Three-helix minibinder against a WXG100 family type VII secretion target

The surface covered here is long and helical. One end offers leucines, valines and a loop tryptophan; the middle is lined with phenylalanine, methionine and alanine; the far end has two tyrosines. Lysines and acidic residues are scattered around these greasy patches. The surface belongs to a WXG100 family type VII secretion target from Actinomycetes, one of a family of small helical proteins exported by bacteria.

Target sequence: MSFSYMVDLDKLDESIGDMSKFDGQVDKHLANLDTVVAKLHGTWHGDAADKQREAHTKWTEGATGMRTALGEMQAAATTAHTNYTNAINANRKTWAQVR

The binder is an 87-residue minibinder with three helices.

Starting design: MTPDERLALVEQLLDALELILGLSPDAVASFREALRDPDPGDDPEARAARRRALAEYRKYGELFSPEEIDEHRRDVRAEVERERRRR

Modelled complex:
């Protein structure tokens, strides 16, 4: 029981940190991609350029959707961390009262 | 823009996408492990919201694959090579 709480809290902290690092790295890469795509398609035309533009639109939608979903998971992990912390503190108070 | 410069930009764009894909699986795996046990203060609606967010993440991740990215990279390289031979 107590081991599970300790592992979950450490994993939740690590996950919140990992998701935050991911969000920052994705934001940086998406900003770079916008610049590259604008430069690329300002001068490149034809069937291959159209295919690349279509693929980029699909992949950008995917990356944006993954980022949004990850943000929701990060919010849920933060809520779970708070709930675990409150439950642990309530258990400590209960044990102190019984003693 | 020369064909070589075009290829370099496409390679840079595809490399960035692969980095995004590589970072996200580790974050999701850590999150799933940390939530394996029930949250004693969590309610069923909050738990369902977490499951939906994970499902949405996986759904959007399926919009691209390393194989599709590699295929596109090969197609652009082939086009650039054809342009070089026409000169």
């Amino acid at each position: 029981m107590s081991f599970s709480y300790m592992v979950d809290l450490d994993k939740l902290d690590e996950s919140i940190g990992d998701m935050s690092k991911f969000d920052g790295q994705v934001d940086k890469h998406l900003a770079n991609l916008d610049t590259v795509v604008a430069k690329l398609h300002g001068t490149w035309h034809g069937d291959a350029a159209d295919k690349q533009r279509e693929a980029h639109t699909k992949w950008t939608e995917g990356a944006t959707g993954m980022r949004t979903a990850l943000g929701e998971m990060q919010a849920a992990a933060t809520t779970a961390h708070t709930n675990y912390t409150n439950a642990i503190n309530a258990n400590r108070k209960t044990w102190a009262q019984v003693r | 823009m020369t064909p070589d410069e075009r290829l370099a930009l496409v390679e840079q764009l595809l490399d960035a996408l692969e980095l995004i894909l590589g970072l996200s699986p580790d974050a999701v795996a850590s999150f799933r492990e940390a939530l394996r046990d029930p949250d004693p203060g969590d309610d069923p609606e909050a738990r369902a919201a977490r499951r939906r967010a994970l499902a949405e993440y996986r759904k959007y991740g399926e919009l691209f694959s390393p194989e599709e990215i590699d295929e596109h990279r090969r197609d652009v390289r082939a086009e650039v090579e054809r342009e070089r031979r026409r000169r």

Everything below is computed: a structure prediction model's interface score, not a laboratory assay, decided whether each variant counted as better or worse, and the contacts come from predicted structures too.

In the starting model, helix 1 of the binder ran along the target, with Leu9, Leu13, Leu17, Ile20 and Phe31 facing it. Helix 2 added Tyr57 and Tyr60, and helix 3 added Ile69 and His72 beside the target's Trp59. This design was the baseline until a variant beat it.

1. The edit was Gln12 to Glu, in helix 1. Gln12 made only marginal contact with the target's Val36. The calculation disfavored the change, and the baseline stayed. The model could not place this variant reliably, so no new contacts can be read. A negative charge near a valine is a plausible cost, but so slight an original contact does not really explain the result.

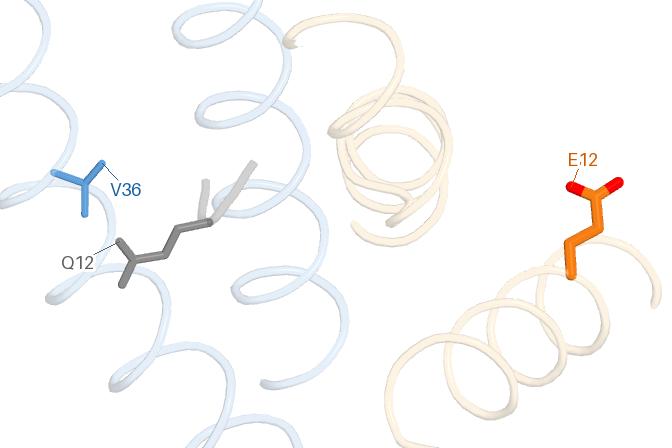
Close-up of Gln12 to Glu laid onto the earlier design's pose, with the old side chain gray, the new one orange and the target's Val36 blue. Dashes in these pictures mark polar contacts in a single prediction; the text goes by what most predictions agree on, which may be fewer bonds.

2. Two helix 1 edits came together: Ala27 to Leu and Phe31 to Leu. Ala27 sat against the target's Asp18 and Met19. Phe31 packed on Met19, Met73 and Ala77, and its backbone hydrogen-bonded to Ser15. The pair was predicted to be damaging, so the baseline was kept. Without a dependable pose, the two cannot be separated; loss of the aromatic ring at 31 may have contributed.

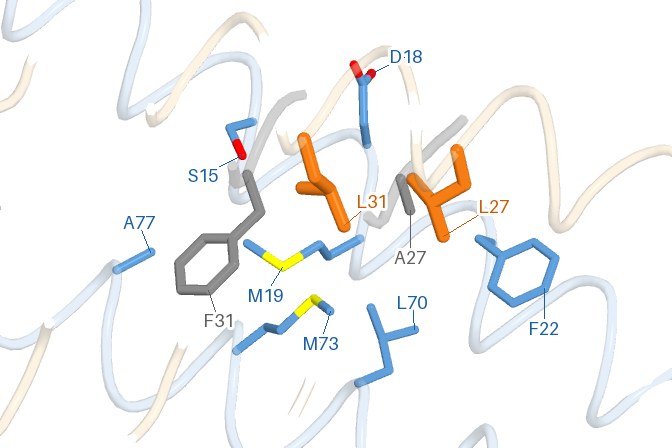
Close-up of Phe31 to Leu and Ala27 to Leu, with target residues including Asp18, Met19, Met73 and Ala77.

3. This variant joined Leu9 to Glu with Phe31 to Met. Leu9 lay on the target's Val36, Lys39 and Leu40; Phe31 held the methionine and alanine pocket just described. The calculation disfavored the combination, leaving the baseline unchanged. Its interface was not resolved. An acid at 9 could in principle attract Lys39, but it would also put charge against Val36 and Leu40, a likely penalty.

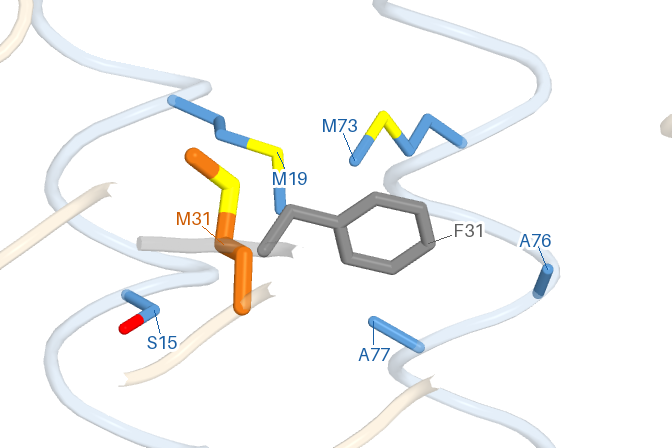
Close-up of Phe31 to Met, with the target's Ser15, Met19, Met73, Ala76 and Ala77.

4. Four edits were made at once: Gln12 to Lys, Pro38 to Ala, Arg50 to Lys and Ile69 to Val. Gln12 grazed Val36, Pro38 hydrogen-bonded to Tyr84 through its backbone, Arg50 packed on Ala76, and Ile69 packed on Trp59. Together they were predicted to be damaging, and the baseline carried on. The prediction gave no trustworthy contacts to compare. Trimming Ile69 beside a large tryptophan is one possible cause among four.

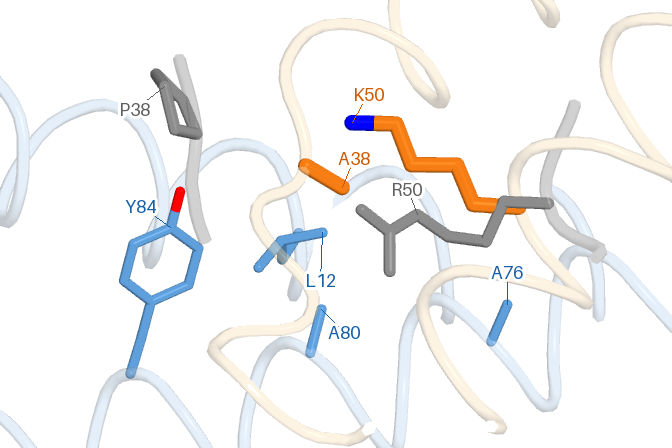
Close-up of Pro38 to Ala and Arg50 to Lys laid onto the earlier design's pose, with the target's Leu12, Ala76, Ala80 and Tyr84.

5. Here the edits were Leu19 to Ile, Pro38 to Val, Pro40 to Gly and Leu63 to Gln. Leu19 only brushed the target's His29. Pro38 offered its backbone bond to Tyr84, Pro40 packed on Tyr5 and Tyr84, and Leu63 packed on Glu61 and Gly62. As a set, they were disfavored by the calculation, so none was carried forward. The new contacts remained unknown. Glycine at 40 would give up the proline ring's packing against two tyrosines, which may be part of the loss.

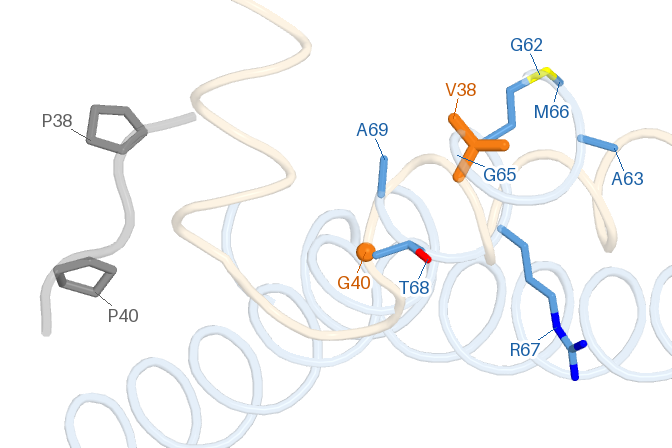
Close-up of Pro38 to Val and Pro40 to Gly laid onto the earlier design's pose, with target residues Gly62 to Ala69 in view.

6. Ile20 to Val was paired with Glu79 to Lys. Ile20, in helix 1, filled a space between the target's Phe22, Val26 and His29; Glu79, in helix 3, rested on Ala48. The model predicted this variant to be damaging, and the baseline held. It offered no reliable picture of the altered interface. Valine is smaller than isoleucine, so poorer filling at 20 is a reasonable guess, though the charge reversal at 79 could matter as well.

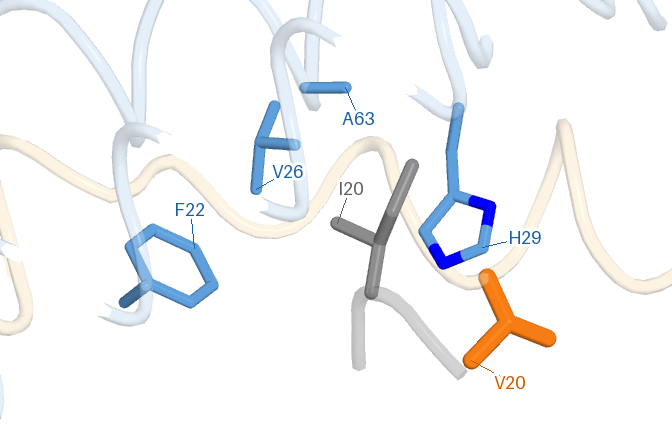
Close-up of Ile20 to Val laid onto the earlier design's pose, with the target's Phe22, Val26, His29 and Ala63.

7. Phe31 to Leu returned, this time with Tyr60 to Arg. Phe31 occupied its pocket by Met19 and Met73, while Tyr60 in helix 2 packed on the target's Gly62, Gly65 and Met66. Again the calculation came out against the edits, and the baseline was retained. No contacts could be assigned with confidence. Both edits removed an aromatic ring from the interface, the likeliest shared weakness.

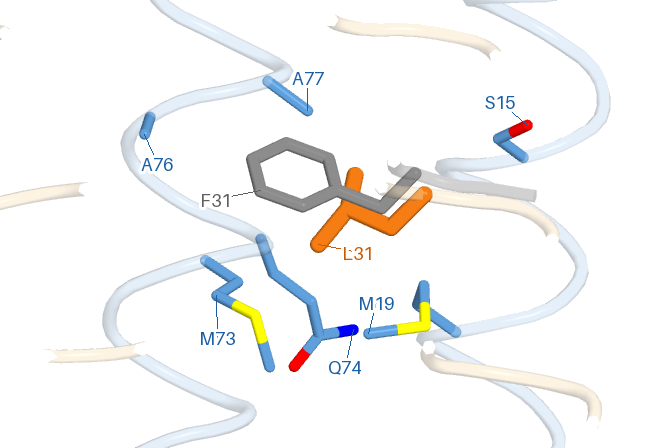
Close-up of Phe31 to Leu, with the target's Ser15, Met19, Met73, Gln74, Ala76 and Ala77.

8. A single edit, Arg6 to Asn, tested the start of helix 1. Arg6 packed on the target's Leu40 and Trp44. The swap was predicted to be damaging, and the arginine stayed in the baseline. Although the variant's pose was uncertain, asparagine is shorter and uncharged, so it probably could not replace arginine's long reach and positive charge beside the tryptophan.

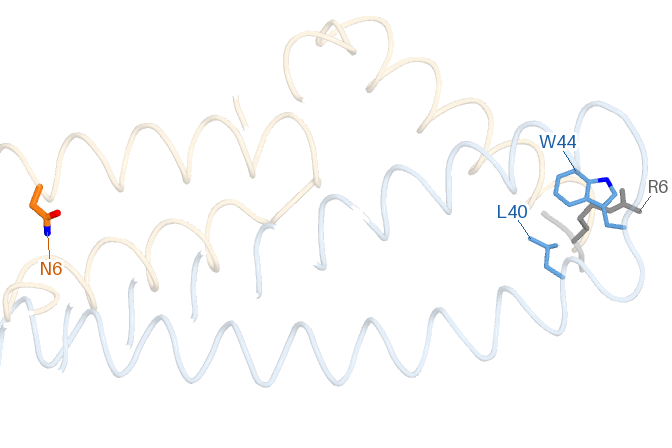
Close-up of Arg6 to Asn laid onto the earlier design's pose, with the target's Leu40 and Trp44.

9. The next variant carried Arg6 to Leu, Ser30 to Tyr, Phe31 to Tyr and Pro40 to Met. Arg6 covered Leu40 and Trp44, Ser30 touched Ser15, Phe31 sat among the methionines, and Pro40 met Tyr5 and Tyr84. The calculation disfavored the group; the baseline remained. Its binding pose was too uncertain to interpret. Tyrosine at 31 keeps a ring but brings a polar hydroxyl towards a greasy pocket, one likely drawback.

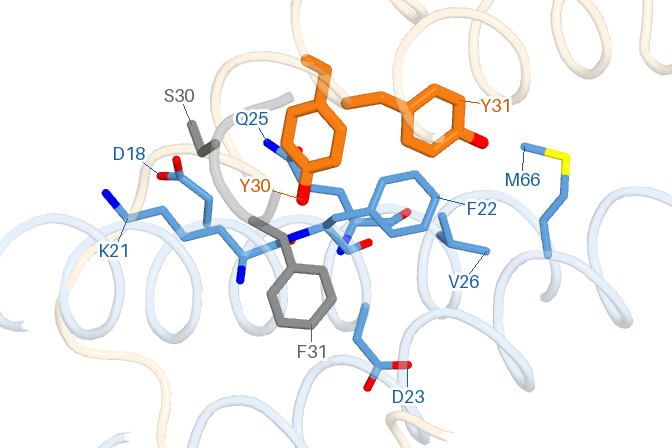
Close-up of Phe31 to Tyr and Ser30 to Tyr laid onto the earlier design's pose, with target residues including Asp18, Phe22 and Met66.

10. Phe31 to Ile was combined with Leu54 to Ile. Phe31 made its usual contacts with Met19, Met73 and Ala77, and Leu54 in helix 2 also packed on Met73. This pair, too, was predicted to be damaging, so the baseline did not move. What replaced those contacts is unclear. Isoleucine is smaller than phenylalanine and has no ring, which may leave the pocket at 31 underfilled.

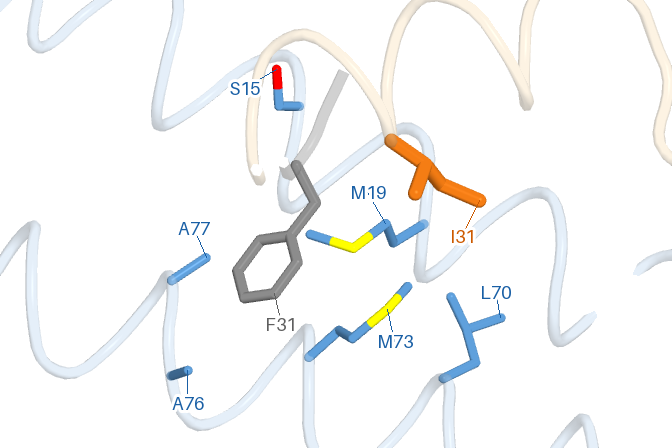
Close-up of Phe31 to Ile, with the target's Ser15, Met19, Leu70, Met73, Ala76 and Ala77.

11. Arg6 to Tyr was made alone. The arginine's partners were the target's Leu40 and Trp44. Tyrosine was disfavored by the calculation, and Arg6 was kept. The model gave no firm contacts for the new ring. Tyrosine is large and aromatic, so size alone seems not to be enough; the missing positive charge is a plausible reason.

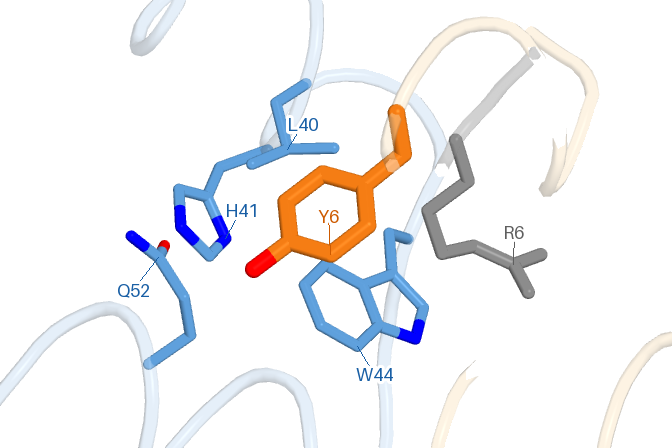
Close-up of Arg6 to Tyr laid onto the earlier design's pose, with the target's Leu40, His41, Trp44 and Gln52.

12. Four edits came together: Leu9 to Glu, Ser30 to His, Ala34 to Leu and Asp42 to Tyr. Leu9 packed on Val36, Lys39 and Leu40; Ser30 on Ser15; Ala34 on the target's Leu12; Asp42 had no steady partner. The set was predicted to be damaging, and the baseline stood. The altered contacts could not be established. Glutamate at 9 again put a charge where a leucine had met greasy side chains, a probable contributor.

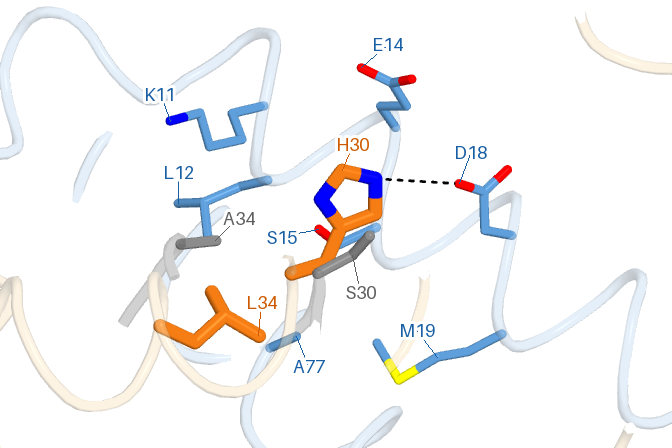
Close-up of Ala34 to Leu and Ser30 to His, with target residues including Lys11, Leu12, Glu14, Ser15 and Asp18.

13. Asp39 to Glu was paired with Arg58 to Asp. Asp39, in the loop after helix 1, packed on Ala80 and Tyr84, and its backbone hydrogen-bonded to Tyr84. Arg58 had no steady target contact. The calculation favored this variant, and both edits entered the baseline. Glu39 now packed on Tyr5 instead, perhaps because its side chain is longer, while Asp58 still touched nothing steadily. These contacts do not explain the gain, nor show which edit mattered.

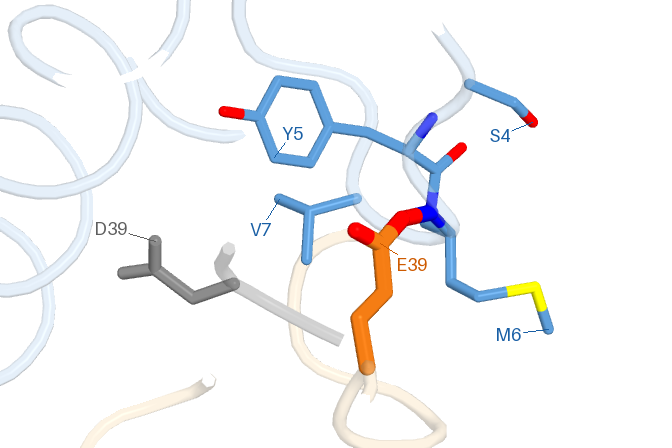
Close-up of Asp39 to Glu with the old binder laid onto the new pose, showing the target's Ser4, Tyr5, Met6 and Val7.

14. The edits were Leu13 to Asn, Leu17 to Asn, Ala27 to Met and Tyr57 to Phe. Leu13 packed on the target's Leu33, Val36 and Val37, Leu17 on Leu33 and Trp59, and Tyr57 on Met66, Leu70 and Met73; Ala27 brushed Ser15, Asp18 and Met19. The combination was predicted to be damaging and was dropped. Asn13 kept Leu33 and gained a hydrogen bond to Gln52, but lost both valines. Asn17 and Phe57 kept their partners, and Met27 packed on Asp18 and Phe22. Polar amides in a greasy stretch probably cost more than one hydrogen bond returned.

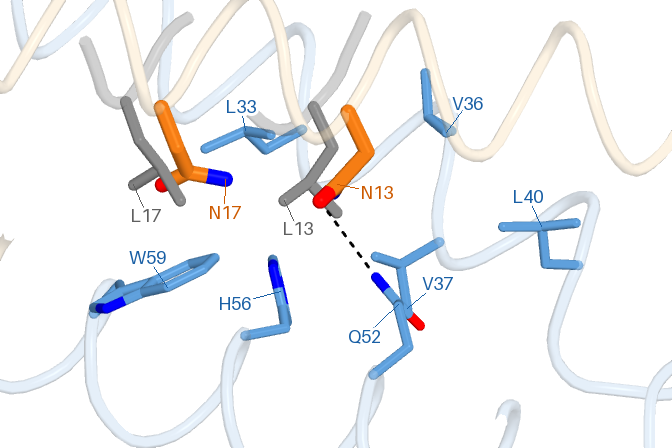
Close-up of Leu13 to Asn and Leu17 to Asn, with the target's Leu33, Val36, Val37, Leu40, Gln52, His56 and Trp59.

15. Ala46 to Asn, near the start of helix 2, was a lone edit. Ala46 had no steady contact with the target. The change was predicted to be advantageous, and Asn46 joined the baseline. Its side chain hydrogen-bonded to the backbone of the target's Ala76 and packed on Ala76 and Thr79. A polar side chain meeting an exposed backbone group is a sensible explanation.

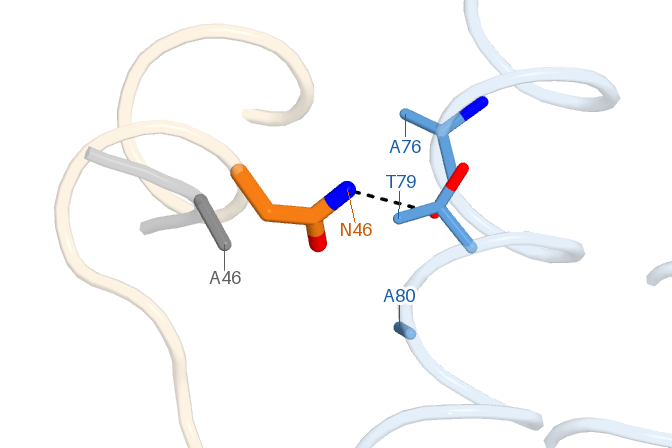
Close-up of Ala46 to Asn, with the target's Ala76, Thr79 and Ala80.

16. Asp26 to Arg was joined by Glu33 to Arg, both in helix 1. Asp26 had no steady contact, whereas Glu33 packed on the target's Lys11 and formed a salt bridge with it. The calculation disfavored the pair, so both acids stayed in the baseline. Arg26 only skimmed Asp18, and Arg33 had no steady partner. Losing the attraction between Glu33 and Lys11 likely hurt.

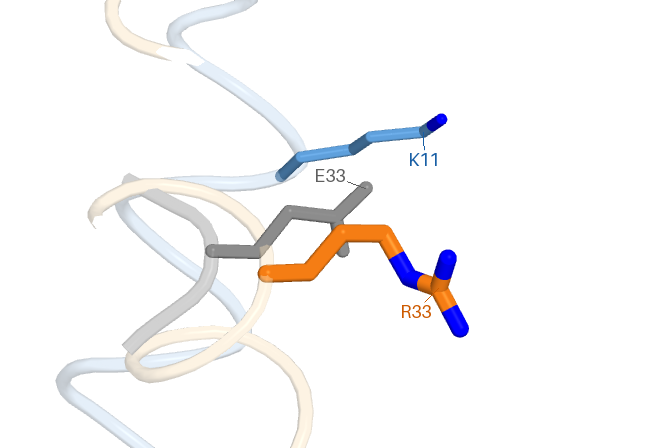
Close-up of Glu33 to Arg, with the target's Lys11.

17. Glu33 to Arg appeared again, with Ala27 to Thr, Glu39 to Lys and Gly41 to Ile. Glu33 held its salt bridge to Lys11, Ala27 packed on Asp18, Glu39 lightly touched Tyr84, and Gly41 had no steady contact. This set was predicted to be severely damaging, and the baseline was unchanged. No dependable pose survived to inspect. The lost charge pairing at Lys11 is a likely factor, but the size of the drop cannot be divided among four edits.

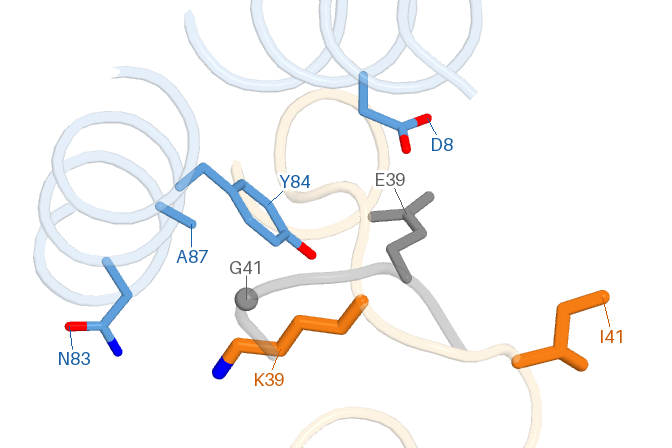
Close-up of Glu39 to Lys and Gly41 to Ile laid onto the earlier design's pose, with the target's Asp8, Asn83, Tyr84 and Ala87.

18. This variant brought Val10 to Ile, Gly41 to Leu, Glu56 to Lys and Leu63 to Gln. Val10 packed on Leu40; Gly41 touched nothing steadily; Glu56 sat near the target's Glu72, like charge facing like; Leu63 packed on Lys58 and Gly62, with a backbone hydrogen bond to Trp59. Together they were favored by the calculation, and all four joined the baseline. Ile10 also reached Trp44, Leu41 packed on Tyr5, Tyr84 and Ala87, and Lys56 formed a salt bridge with Glu72. Gln63 kept the old contacts and added a side-chain hydrogen bond to the backbone of Lys58. Turning repulsion into attraction at Glu72 is an appealing reason, but no edit was tested alone.

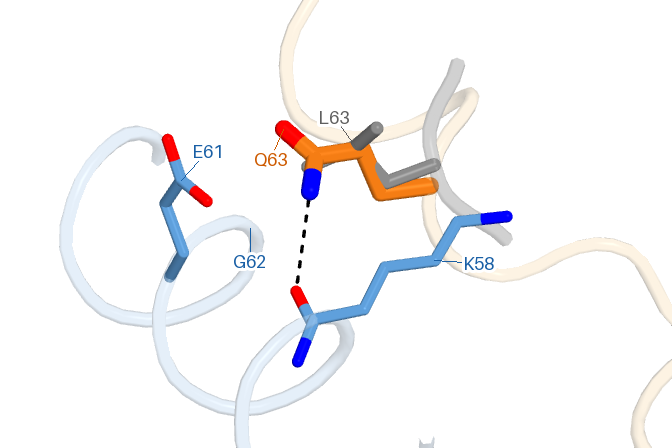
Close-up of Leu63 to Gln, with the target's Lys58, Glu61 and Gly62.

19. The edits were Leu13 to Trp, Ile20 to Ser, Ser24 to Val and Ser30 to Glu. Leu13 packed on Leu33, Val36 and Val37, Ile20 on Phe22, Val26 and His29, and Ser24 on Phe22; Ser30 hydrogen-bonded to Glu14. The calculation strongly disfavored the set, and the baseline survived intact. Trp13 found new neighbors, including Trp59 and a hydrogen bond to His56, but lost both valines. Ser20 and Val24 made only faint contacts, and Glu30 came close to Asp18, another acid. The small, polar serine at 20 probably left a greasy site poorly filled, though the blame is shared.

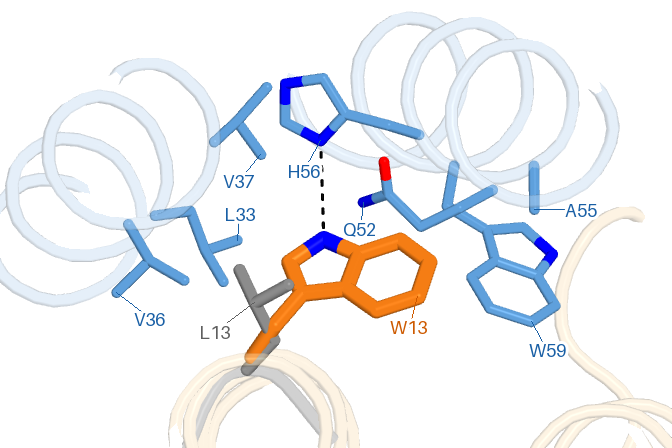
Close-up of Leu13 to Trp, with the target's Leu33, Val36, Val37, Gln52, Ala55, His56 and Trp59.

The best design overall was therefore the baseline formed by variant 18, carrying Ile10, Glu39, Leu41, Asn46, Lys56, Asp58 and Gln63. It was predicted to be far better than the starting design.

Final design: MTPDERLALIEQLLDALELILGLSPDAVASFREALRDPEPLDDPENRAARRRALAKYDKYGEQFSPEEIDEHRRDVRAEVERERRRR

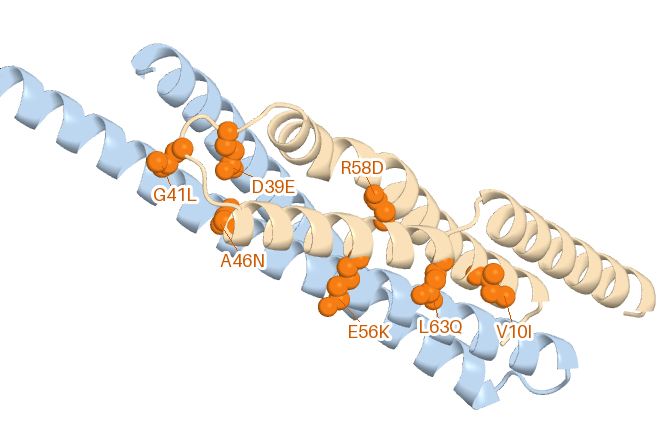
The whole final complex, with the target pale blue, the binder pale orange and the side chains that differ from the start shown as orange spheres.

What does this target want from a binder? The predictions favor a greasy face on helix 1. Leucines at 9, 13 and 17 and isoleucine at 20 suit the stretch from Phe22 to Leu40 and Trp59; acids, amides or serine there appeared only in disfavored variants, always alongside other edits. Phenylalanine at 31 suits the pocket of Met19, Met73 and Ala77. Leucine, isoleucine, methionine and tyrosine all appeared there in losing sets, though none was tested alone.

Charge needs matching to its neighbor. Arginine at 6 is the better-supported choice beside Leu40 and Trp44, since asparagine and tyrosine each failed alone in the calculation. An acid at 33 suits Lys11, and a lysine at 56 suits Glu72, although both lessons come from grouped edits. Extra acid near Asp18 is best avoided.

At the edges, asparagine at 46 has the clearest support, as a lone edit that reached the backbone of Ala76. Leucine at 41 offers packing for Tyr5 and Tyr84, but its own share of the gain is unknown. Glutamine at 63 appeared in both a losing and a winning set, so its value depends on company or remains unsettled. The predictions favor keeping the greasy core intact and adding polar or charged side chains only where the target presents a partner.